Minibinder variants against a dual specificity protein phosphatase

The target was a dual specificity protein phosphatase family protein from the Terrabacteria group.

Target sequence: MNAVRPWLYIGKYSETLDLIGLQHIGIQAILHLVERVTHPNITVLYLPIEDGVPLAHDLLQQGIDFIKLAYQQQRCLLVACGAGISRSATFAIIALKEIEQCSLWDAYTQVKQQHLDTVPHMALWESLCTHYNEPIPYIKLIRYARIQSSMHKEHP

Starting binder sequence: MTLKEKLEKKAEKILNKKDKSKKEIFDELADLALYYTDEKGMDTDEYFELANEVFREFFRKLYN

Here is the predicted structure of the unmutated complex.
């Protein structure tokens, strides 16, 4: 489970099952993107996001609303999917963009820097580009990811 | 052989490497995609659409 910000974490489905681990980190809200998992004193939302499929506007907006409410209530937020690579990374990018009011590219690069496994699927990425009216070709993400991989390989 | 068929064939060879980590395979697939953009001088819009189709399946296999 990786911190993108003190208030924002990216994780795997298996990590959402571990209440003790969630409590140690201080997770108080979870956006579930694979399967709903409930715990006492943790606010949850499940969004049935299919990886590889364009992101439906109503699901995107529900995720935005949940993220903003959790931030306003000072609840440390975990966004989780199966492997913590595509769907959860996509919503972490959304979270930074909405809360910090940065460009979509800046949100991606900041998430990628803090969570090197970040590879949003092209369909999800293109949906964000359309929603925010910030066209960024996917090859730019591939190029950035390759540079980040090279830098961290030199500092194992 | 079409460009799509060439990309698919090369990507399949990369995905079938058994002594590589997921990160190493991703890097090789990324290098393949960048080669056609940087070395072949292809129109980015046409290449982007083609690359999306080819690599969608291979990235899914790699991370699913």
């Amino acid at each position: 489970m990786n911190a993108v910000r003190p208030w924002l974490y990216i994780g795997k489905y298996s990590e959402t099952l571990d209440l003790i681990g969630l409590q140690h980190i201080g997770i108080q809200a979870i956006l579930h993107l694979v399967e709903r998992v409930t715990h006492p004193n943790i606010t949850v939302l499940y969004l049935p996001i299919e990886d590889g499929v364009p992101l439906a506007h109503d699901l995107l907006q529900q995720g935005i609303d949940f993220i903003k409410l959790a931030y306003q209530q000072q609840r440390c937020l975990l966004v989780a999917c199966g492997a913590g690579i595509s769907r959860s990374a996509t919503f972490a990018i959304i979270a930074l963009k909405e809360i910090e009011q940065c460009s979509l590219w800046d949100a991606y690069t900041q998430v990628k820097q803090q969570h090197l496994d970040t590879v949003p699927h092209m369909a999800l990425w293109e949906s964000l580009c359309t929603h925010y009216n910030e066209p960024i070709p996917y090859i730019k993400l591939i190029r950035y990811a390759r540079i980040q991989s090279s830098m961290h390989k030199e500092h194992p | 052989m079409t460009l799509k068929e060439k990309l698919e064939k090369k990507a399949e060879k990369i995905l079938n490497k058994k002594d590589k980590s997921k990160k190493e395979i991703f890097d090789e697939l990324a290098d393949l995609a960048l080669y056609y953009t940087d070395e072949k001088g292809m129109d980015t819009d046409e290449y982007f659409e083609l690359a999306n189709e080819v690599f969608r399946e291979f990235f899914r296999k790699l991370y699913n």

Nothing was measured: all structures and outcomes here are computed predictions.

Once asparagine was put in place of the binder's Lys23, alanine in place of Phe48 and leucine in place of Arg56, predicted binding weakened. Lys23 had rested against target Ser149 and Arg56 against target Met122, while Phe48 grazed target Ile139. The variant could not be placed reliably, so the starting design remained the parent, the best design so far.

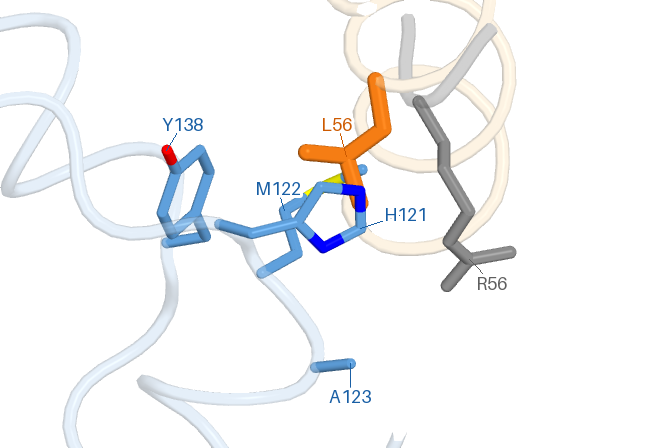
Leucine in place of Arg56 near target Met122, overlaid on the parent's pose, with the old side chain gray, the new orange and target residues blue. Only one of the repeated predictions is pictured each time, with dashes for its possible hydrogen bonds; the text follows the consensus of the predictions, so the two can differ.

Consider tyrosine in place of Phe26 and aspartate in place of Ala30. Predicted affinity fell below the parent's. Phe26 had contacted target Val119 and Ala145, and Ala30 target Arg146. No dependable pose emerged, but burying polar groups there may have been costly.

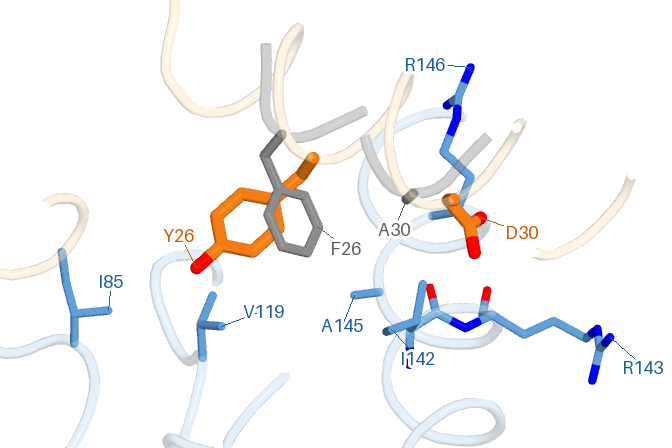
Tyr26 and Asp30 overlaid on the parent's pose, near target Val119, Ala145 and Arg146.

With valine in place of Leu34 and methionine in place of Phe59, modelled binding came out weaker. Leu34 had spanned target Ile139, Arg143 and Arg146, and Phe59 had met target Tyr138. Valine may have lacked the reach, though the new contacts were uncertain.

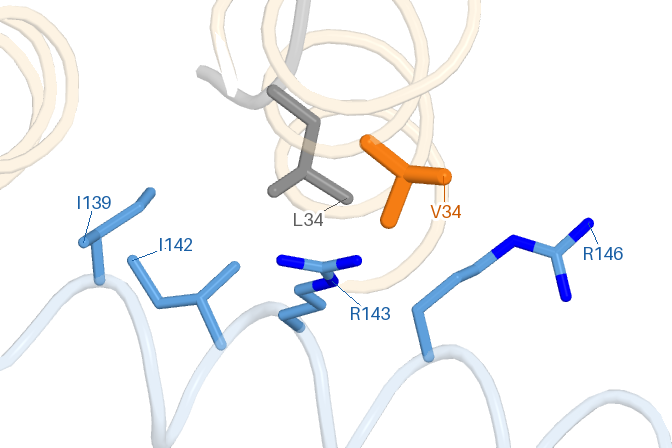
Valine in place of Leu34, near target Ile139, Arg143 and Arg146.

Once lysine stood in place of Glu49, glutamine in place of Asn52 and arginine in place of Tyr63, the design was predicted to bind more tightly and became the parent. Position 63 traded contact with target Ile85 for a salt bridge to target Asp51, despite the target's like-charged Arg87 nearby. Binder Phe48 took over target Met122 from positions 52 and 56, and Phe59 gained target Ser86 and Val119. Position 49 had no steady contact either way. The bridge or the repacking could have supplied the gain.

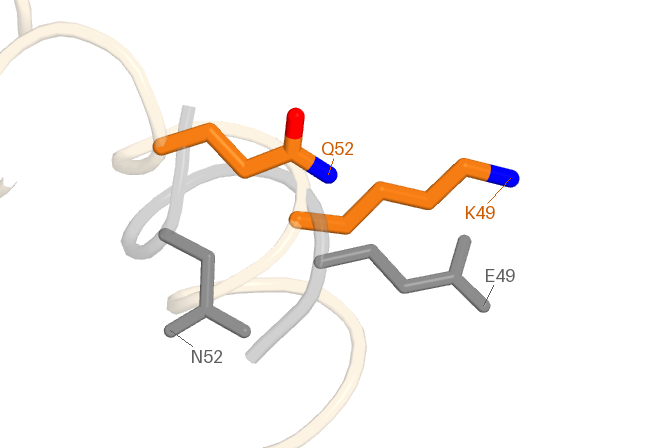
Glutamine in place of Asn52 and lysine in place of Glu49, with the old binder overlaid on the new pose.

Consider threonine in place of Lys23, valine in place of Phe26 and methionine in place of Phe48. Computed affinity dropped sharply, leaving no trustworthy pose. Lys23 had hydrogen-bonded to target Ser149, Phe26 had covered target Val119 and Ala145, and Phe48 target Met122, Tyr138, Ile139 and Ile142. Removing both rings probably cost hydrophobic packing.

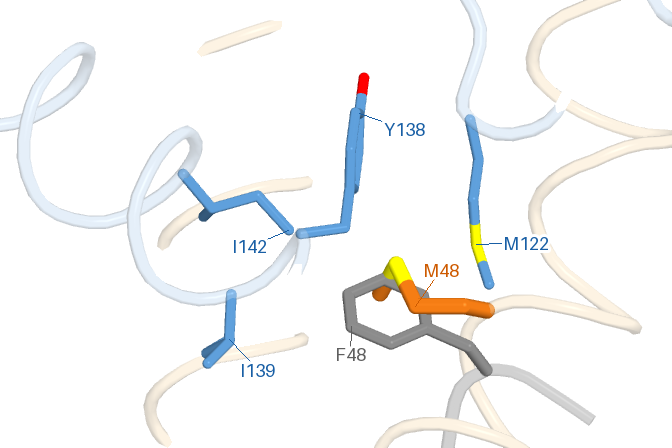
Methionine in place of Phe48, among target Met122, Tyr138, Ile139 and Ile142.

With methionine in place of Phe26, alanine in place of Thr37 and leucine in place of Phe59, predicted binding came out far weaker. Thr37 had only brushed target Ile139, whereas Phe59 had lain against target Ser86, Val119, Pro120 and His121. The pose was unresolved, but losing two rings again seemed the likelier cause.

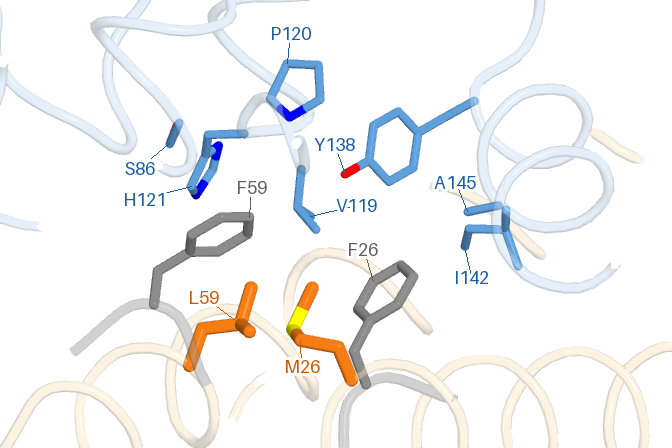
Leu59 and Met26 overlaid on the parent's pose, near target Val119, His121 and Ala145.

Once tyrosine was introduced in place of Asp31, lysine in place of Thr44 and leucine in place of Phe59, the design became a much weaker predicted binder with no clear placement. Besides removing Phe59's ring, the swaps took away the acid paired with target Arg146 and put a charge on a loop position that had touched target Ile139.

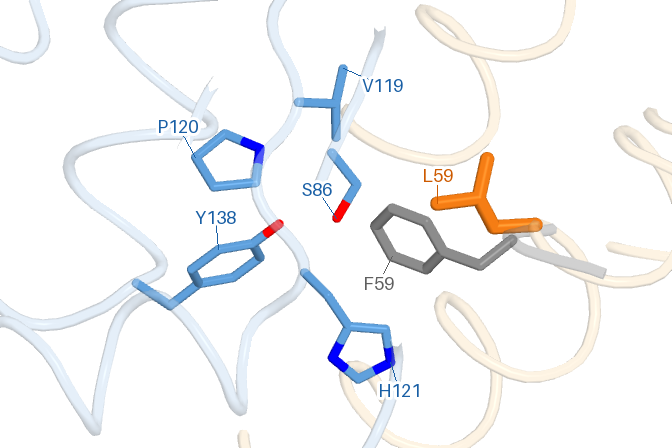
Leucine in place of Phe59, overlaid on the parent's pose near target Ser86, Val119 and His121.

Consider tyrosine in place of Ala33 and isoleucine in place of Arg63. Relative to the parent, expected affinity was lowered. Ala33 had skimmed target Ile139 and Ile142, and isoleucine could not keep Arg63's salt bridge to target Asp51. The new contacts were too uncertain to say which mattered.

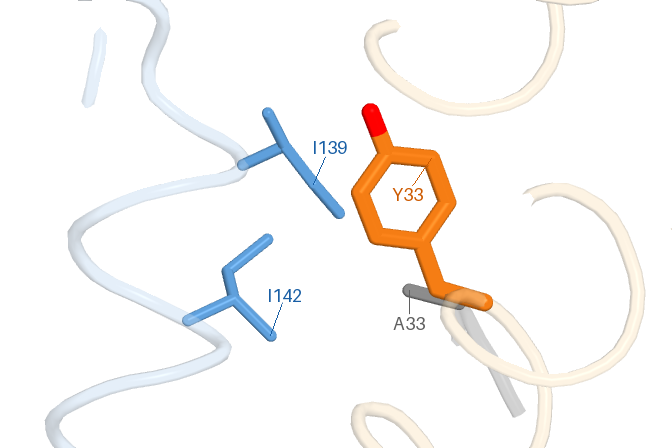
Tyrosine in place of Ala33, beside target Ile139 and Ile142.

With phenylalanine in place of Asp27 and methionine in place of Ala30, computed binding came out far weaker. Both original residues had sat against target Arg146, and Asp27 had hydrogen-bonded to target Ser149. Nonpolar bulk may have crowded this polar patch, although no reliable pose showed it.

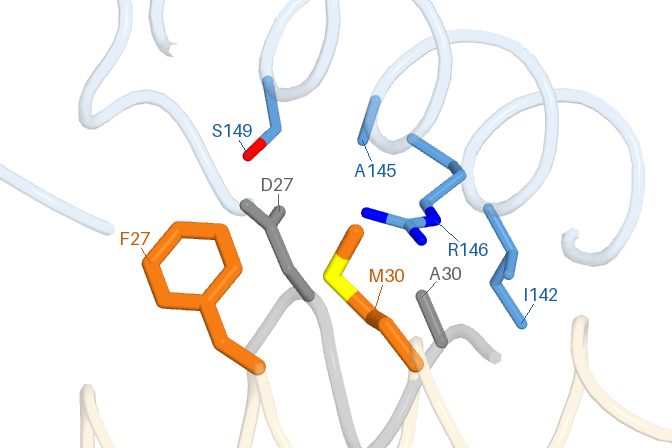
The Met30 and Phe27 swaps, near target Arg146 and Ser149.

Once glutamate was put in place of Asp27 and phenylalanine in place of Ala33, predicted binding tightened, and both swaps were carried forward. Glu27 formed a salt bridge with target Arg146, which the shorter aspartate had merely leaned on, and Phe33 packed against target Ile139. The binder shifted: Phe26 moved from target Val119 to Ile142, Ala30 and Asp31 stopped packing against target Arg146, and Gln52 hydrogen-bonded to target Glu126 and the backbone of target Tyr138. Neither swap could be credited alone.

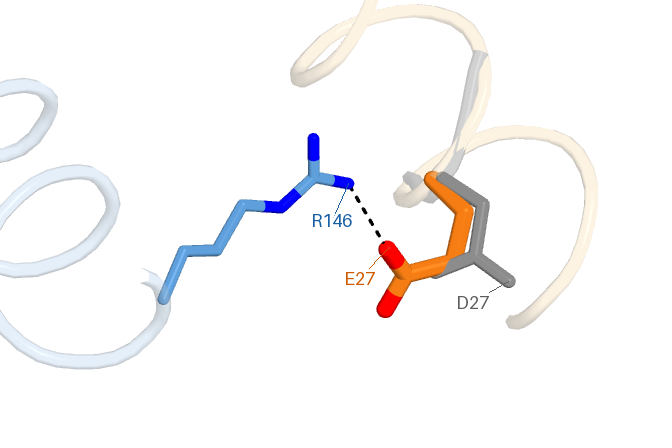
Glutamate in place of Asp27 beside target Arg146, with the old binder overlaid on the new pose.

Consider tyrosine in place of Phe26 and alanine in place of Glu53. Predicted affinity was lower than the parent's. Either ring at 26 met target Ile142, and neither residue at 53 steadily touched the target, so the contacts did not explain the loss.

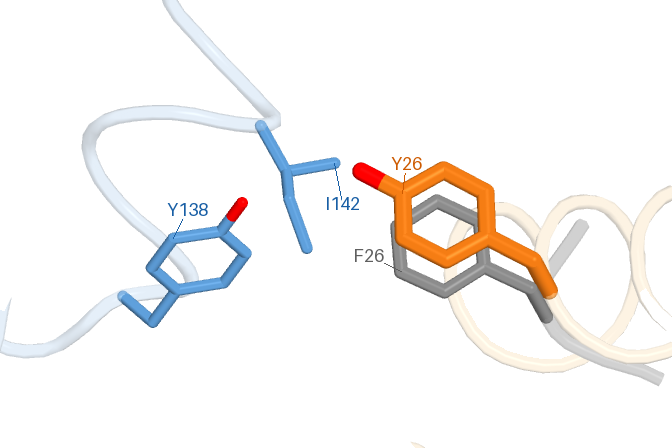
Tyrosine in place of Phe26, near target Tyr138 and Ile142.

With tyrosine in place of both Phe26 and Thr37, and serine in place of Thr44, modelled binding came out stronger, making this variant the parent. Tyr37 lay against target Arg143, which threonine had hardly reached. Tyr26 kept target Ile142, and position 44 had no steady contact before or after. Aromatic rings pair well with arginine, so Tyr37 was a plausible, though unisolated, source of the gain.

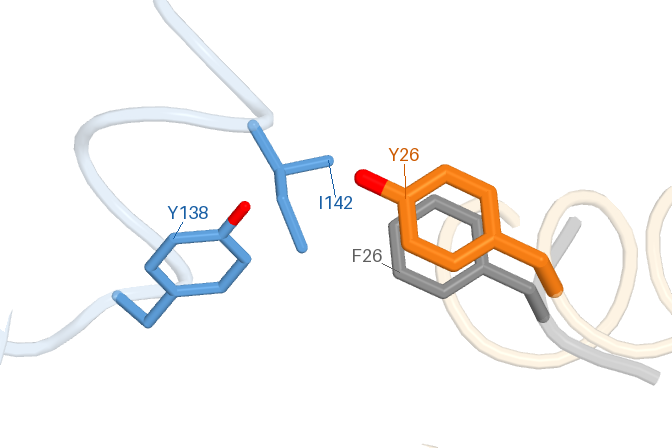
Tyrosine in place of Phe26, beside target Tyr138 and Ile142.

Once isoleucine stood in place of Phe48 and leucine in place of Phe55, predicted binding became far weaker. Position 48 kept target Pro137 but lost Ile139 and Lys140, while position 55 kept target Met122 and Ile142 but also lost Ile139. The binder shifted, breaking Glu27's bridge to target Arg146. The smaller side chains apparently covered the hydrophobic patch less well.

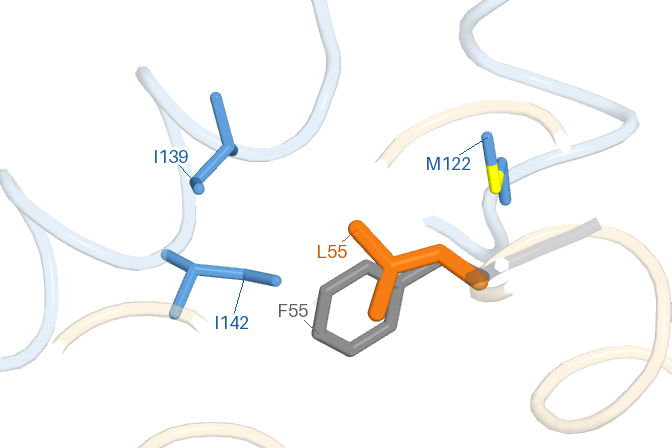
Leucine in place of Phe55, near target Met122, Ile139 and Ile142.

Consider asparagine in place of Tyr26, threonine in place of Tyr37 and isoleucine in place of Phe48. Computed affinity fell steeply. In a shifted pose, Asn26 left target Ile142, Thr37 met target Ile139 instead of Arg143, and Ile48 only grazed target Pro137 and Ile139. Glu27's salt bridge broke again, and new packing of Ala30 and Phe33 against target Ile142 evidently did not compensate.

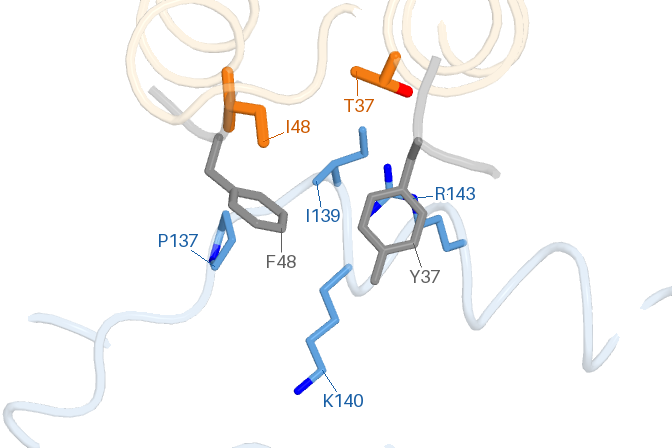
The Ile48 and Thr37 swaps, near target Pro137, Ile139, Lys140 and Arg143.

With histidine in place of both Tyr26 and Asp38, and methionine in place of Leu34, predicted binding came out much weaker. Tyr26 had contacted target Ile142, Leu34 target Ile139, Arg143 and Arg146, and Asp38 had formed a salt bridge with target Arg143. No credible pose remained, perhaps partly because histidine could not supply that negative charge.

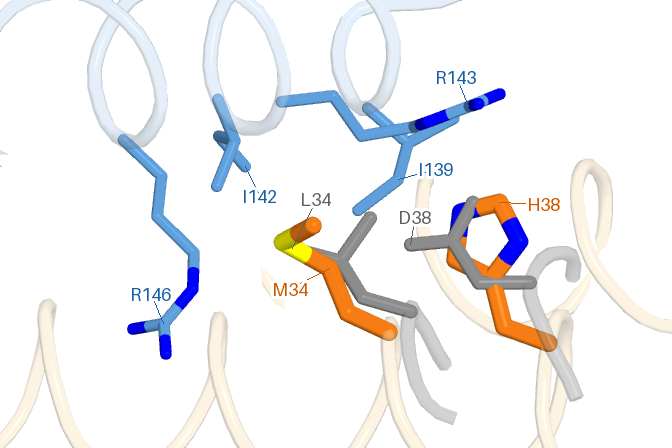
The Met34 and His38 swaps, near target Ile139, Arg143 and Arg146.

Once lysine was introduced in place of Glu12 and isoleucine in place of Phe48, the design became a far weaker predicted binder. Position 12, on the first helix, had no steady target contact in either form, while Ile48 held target Pro137 without Ile139 or Lys140. This was the clearest sign that the ring mattered, although an indirect effect of the charge reversal remained possible.

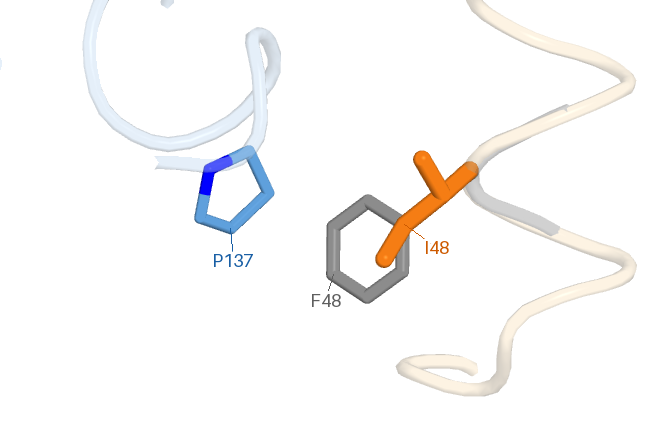
Isoleucine in place of Phe48 near target Pro137, with the old binder overlaid on the new pose.

Consider aspartate in place of Tyr37 and tyrosine in place of both Phe55 and Arg63. Expected affinity was greatly lowered, and the placement became uncertain. Tyr37 had covered target Arg143, while Arg63 by now only brushed target Gly52 and Val53. Phe55 had sat among target Met122, Ile139 and Ile142, where an added hydroxyl might have lacked a partner.

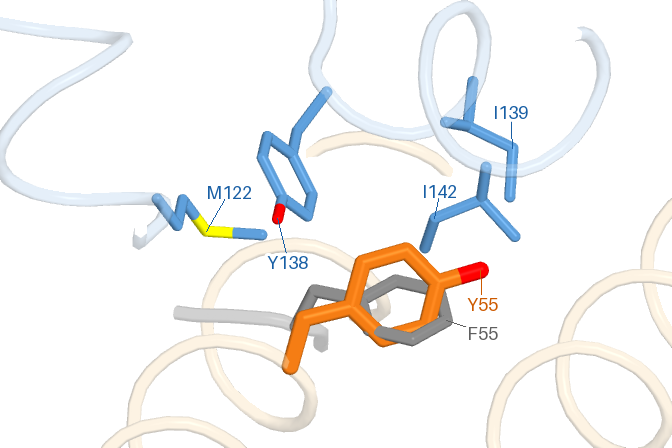
Tyrosine in place of Phe55, among target Met122, Tyr138, Ile139 and Ile142.

With glutamine in place of Ala51 and tyrosine in place of Arg63, modelled binding came out far weaker, without a dependable pose. Ala51 had fitted against target Ile139, probably a poor setting for a long polar side chain. Tyr63, shared with the preceding variant, could also have contributed.

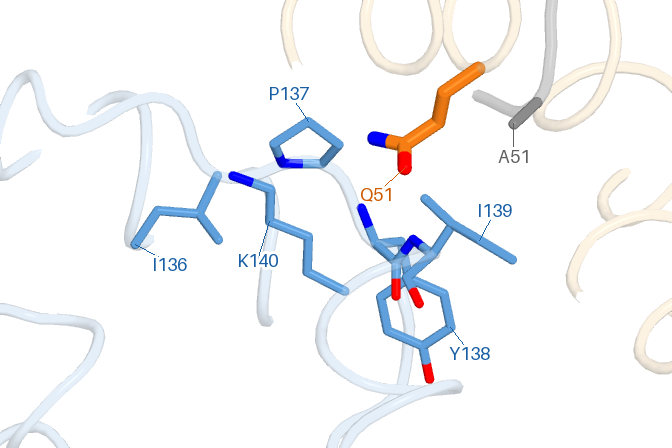
Glutamine in place of Ala51, overlaid on the parent's pose near target Tyr138 and Ile139.

Once valine was put in place of Phe48, leucine in place of Ala51 and glycine in place of Arg56, predicted binding weakened. Val48 merely skimmed target Met122, and glycine gave up Arg56's packing against that residue and its salt bridge to target Glu126. Leu51 reached target Tyr138 and Ile142, perhaps partly making up for the missing ring.

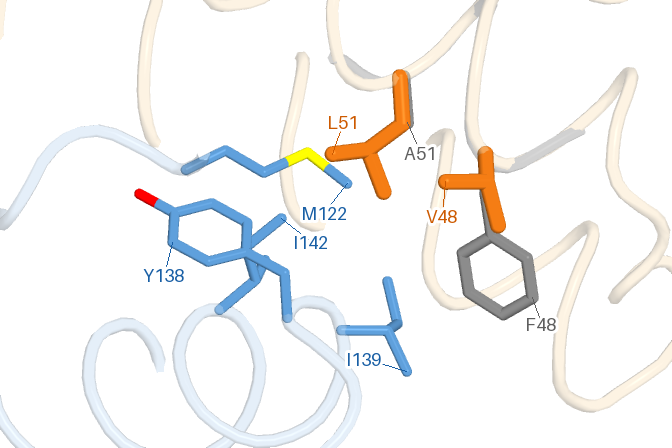
The Val48 and Leu51 swaps near target Met122, Tyr138 and Ile142, with the old binder overlaid on the new pose.

The best design overall carried Tyr26, Glu27, Phe33, Tyr37, Ser44, Lys49, Gln52 and Arg63, and was predicted to bind far better than the start.

Final binder sequence: MTLKEKLEKKAEKILNKKDKSKKEIYEELADLFLYYYDEKGMDSDEYFKLAQEVFREFFRKLRN

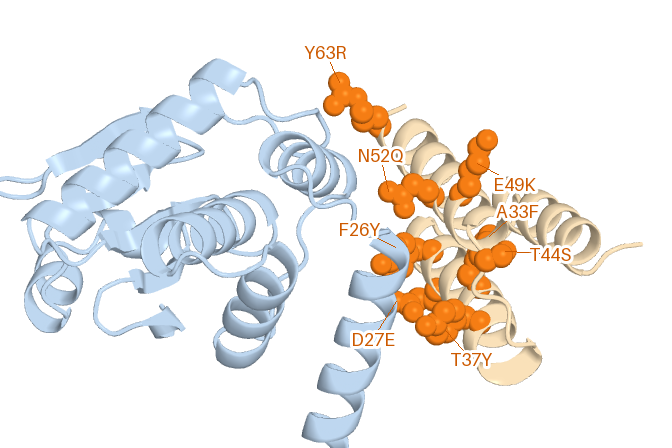
The final complex, with the target pale blue, the binder pale orange and side chains that differ from the start as orange spheres.

The predictions favored a binder whose second and third helices covered the target's Met122, Ile139 and Ile142 and their surroundings with hydrophobic side chains: phenylalanines at 33, 48, 55 and 59, a ring at 26, leucine at 34 and alanine at 51. Around that patch, they favored acids at 27 and 31 for target Arg146, Tyr37 and Asp38 for target Arg143, and Gln52 and Arg56 for target Glu126.

They disfavored replacing the interface rings with smaller side chains, most clearly at binder position 48. More tentatively, since swaps always came in groups, they also went against removing salt bridges, enlarging Ala30 and adding polar groups at 51 or 55.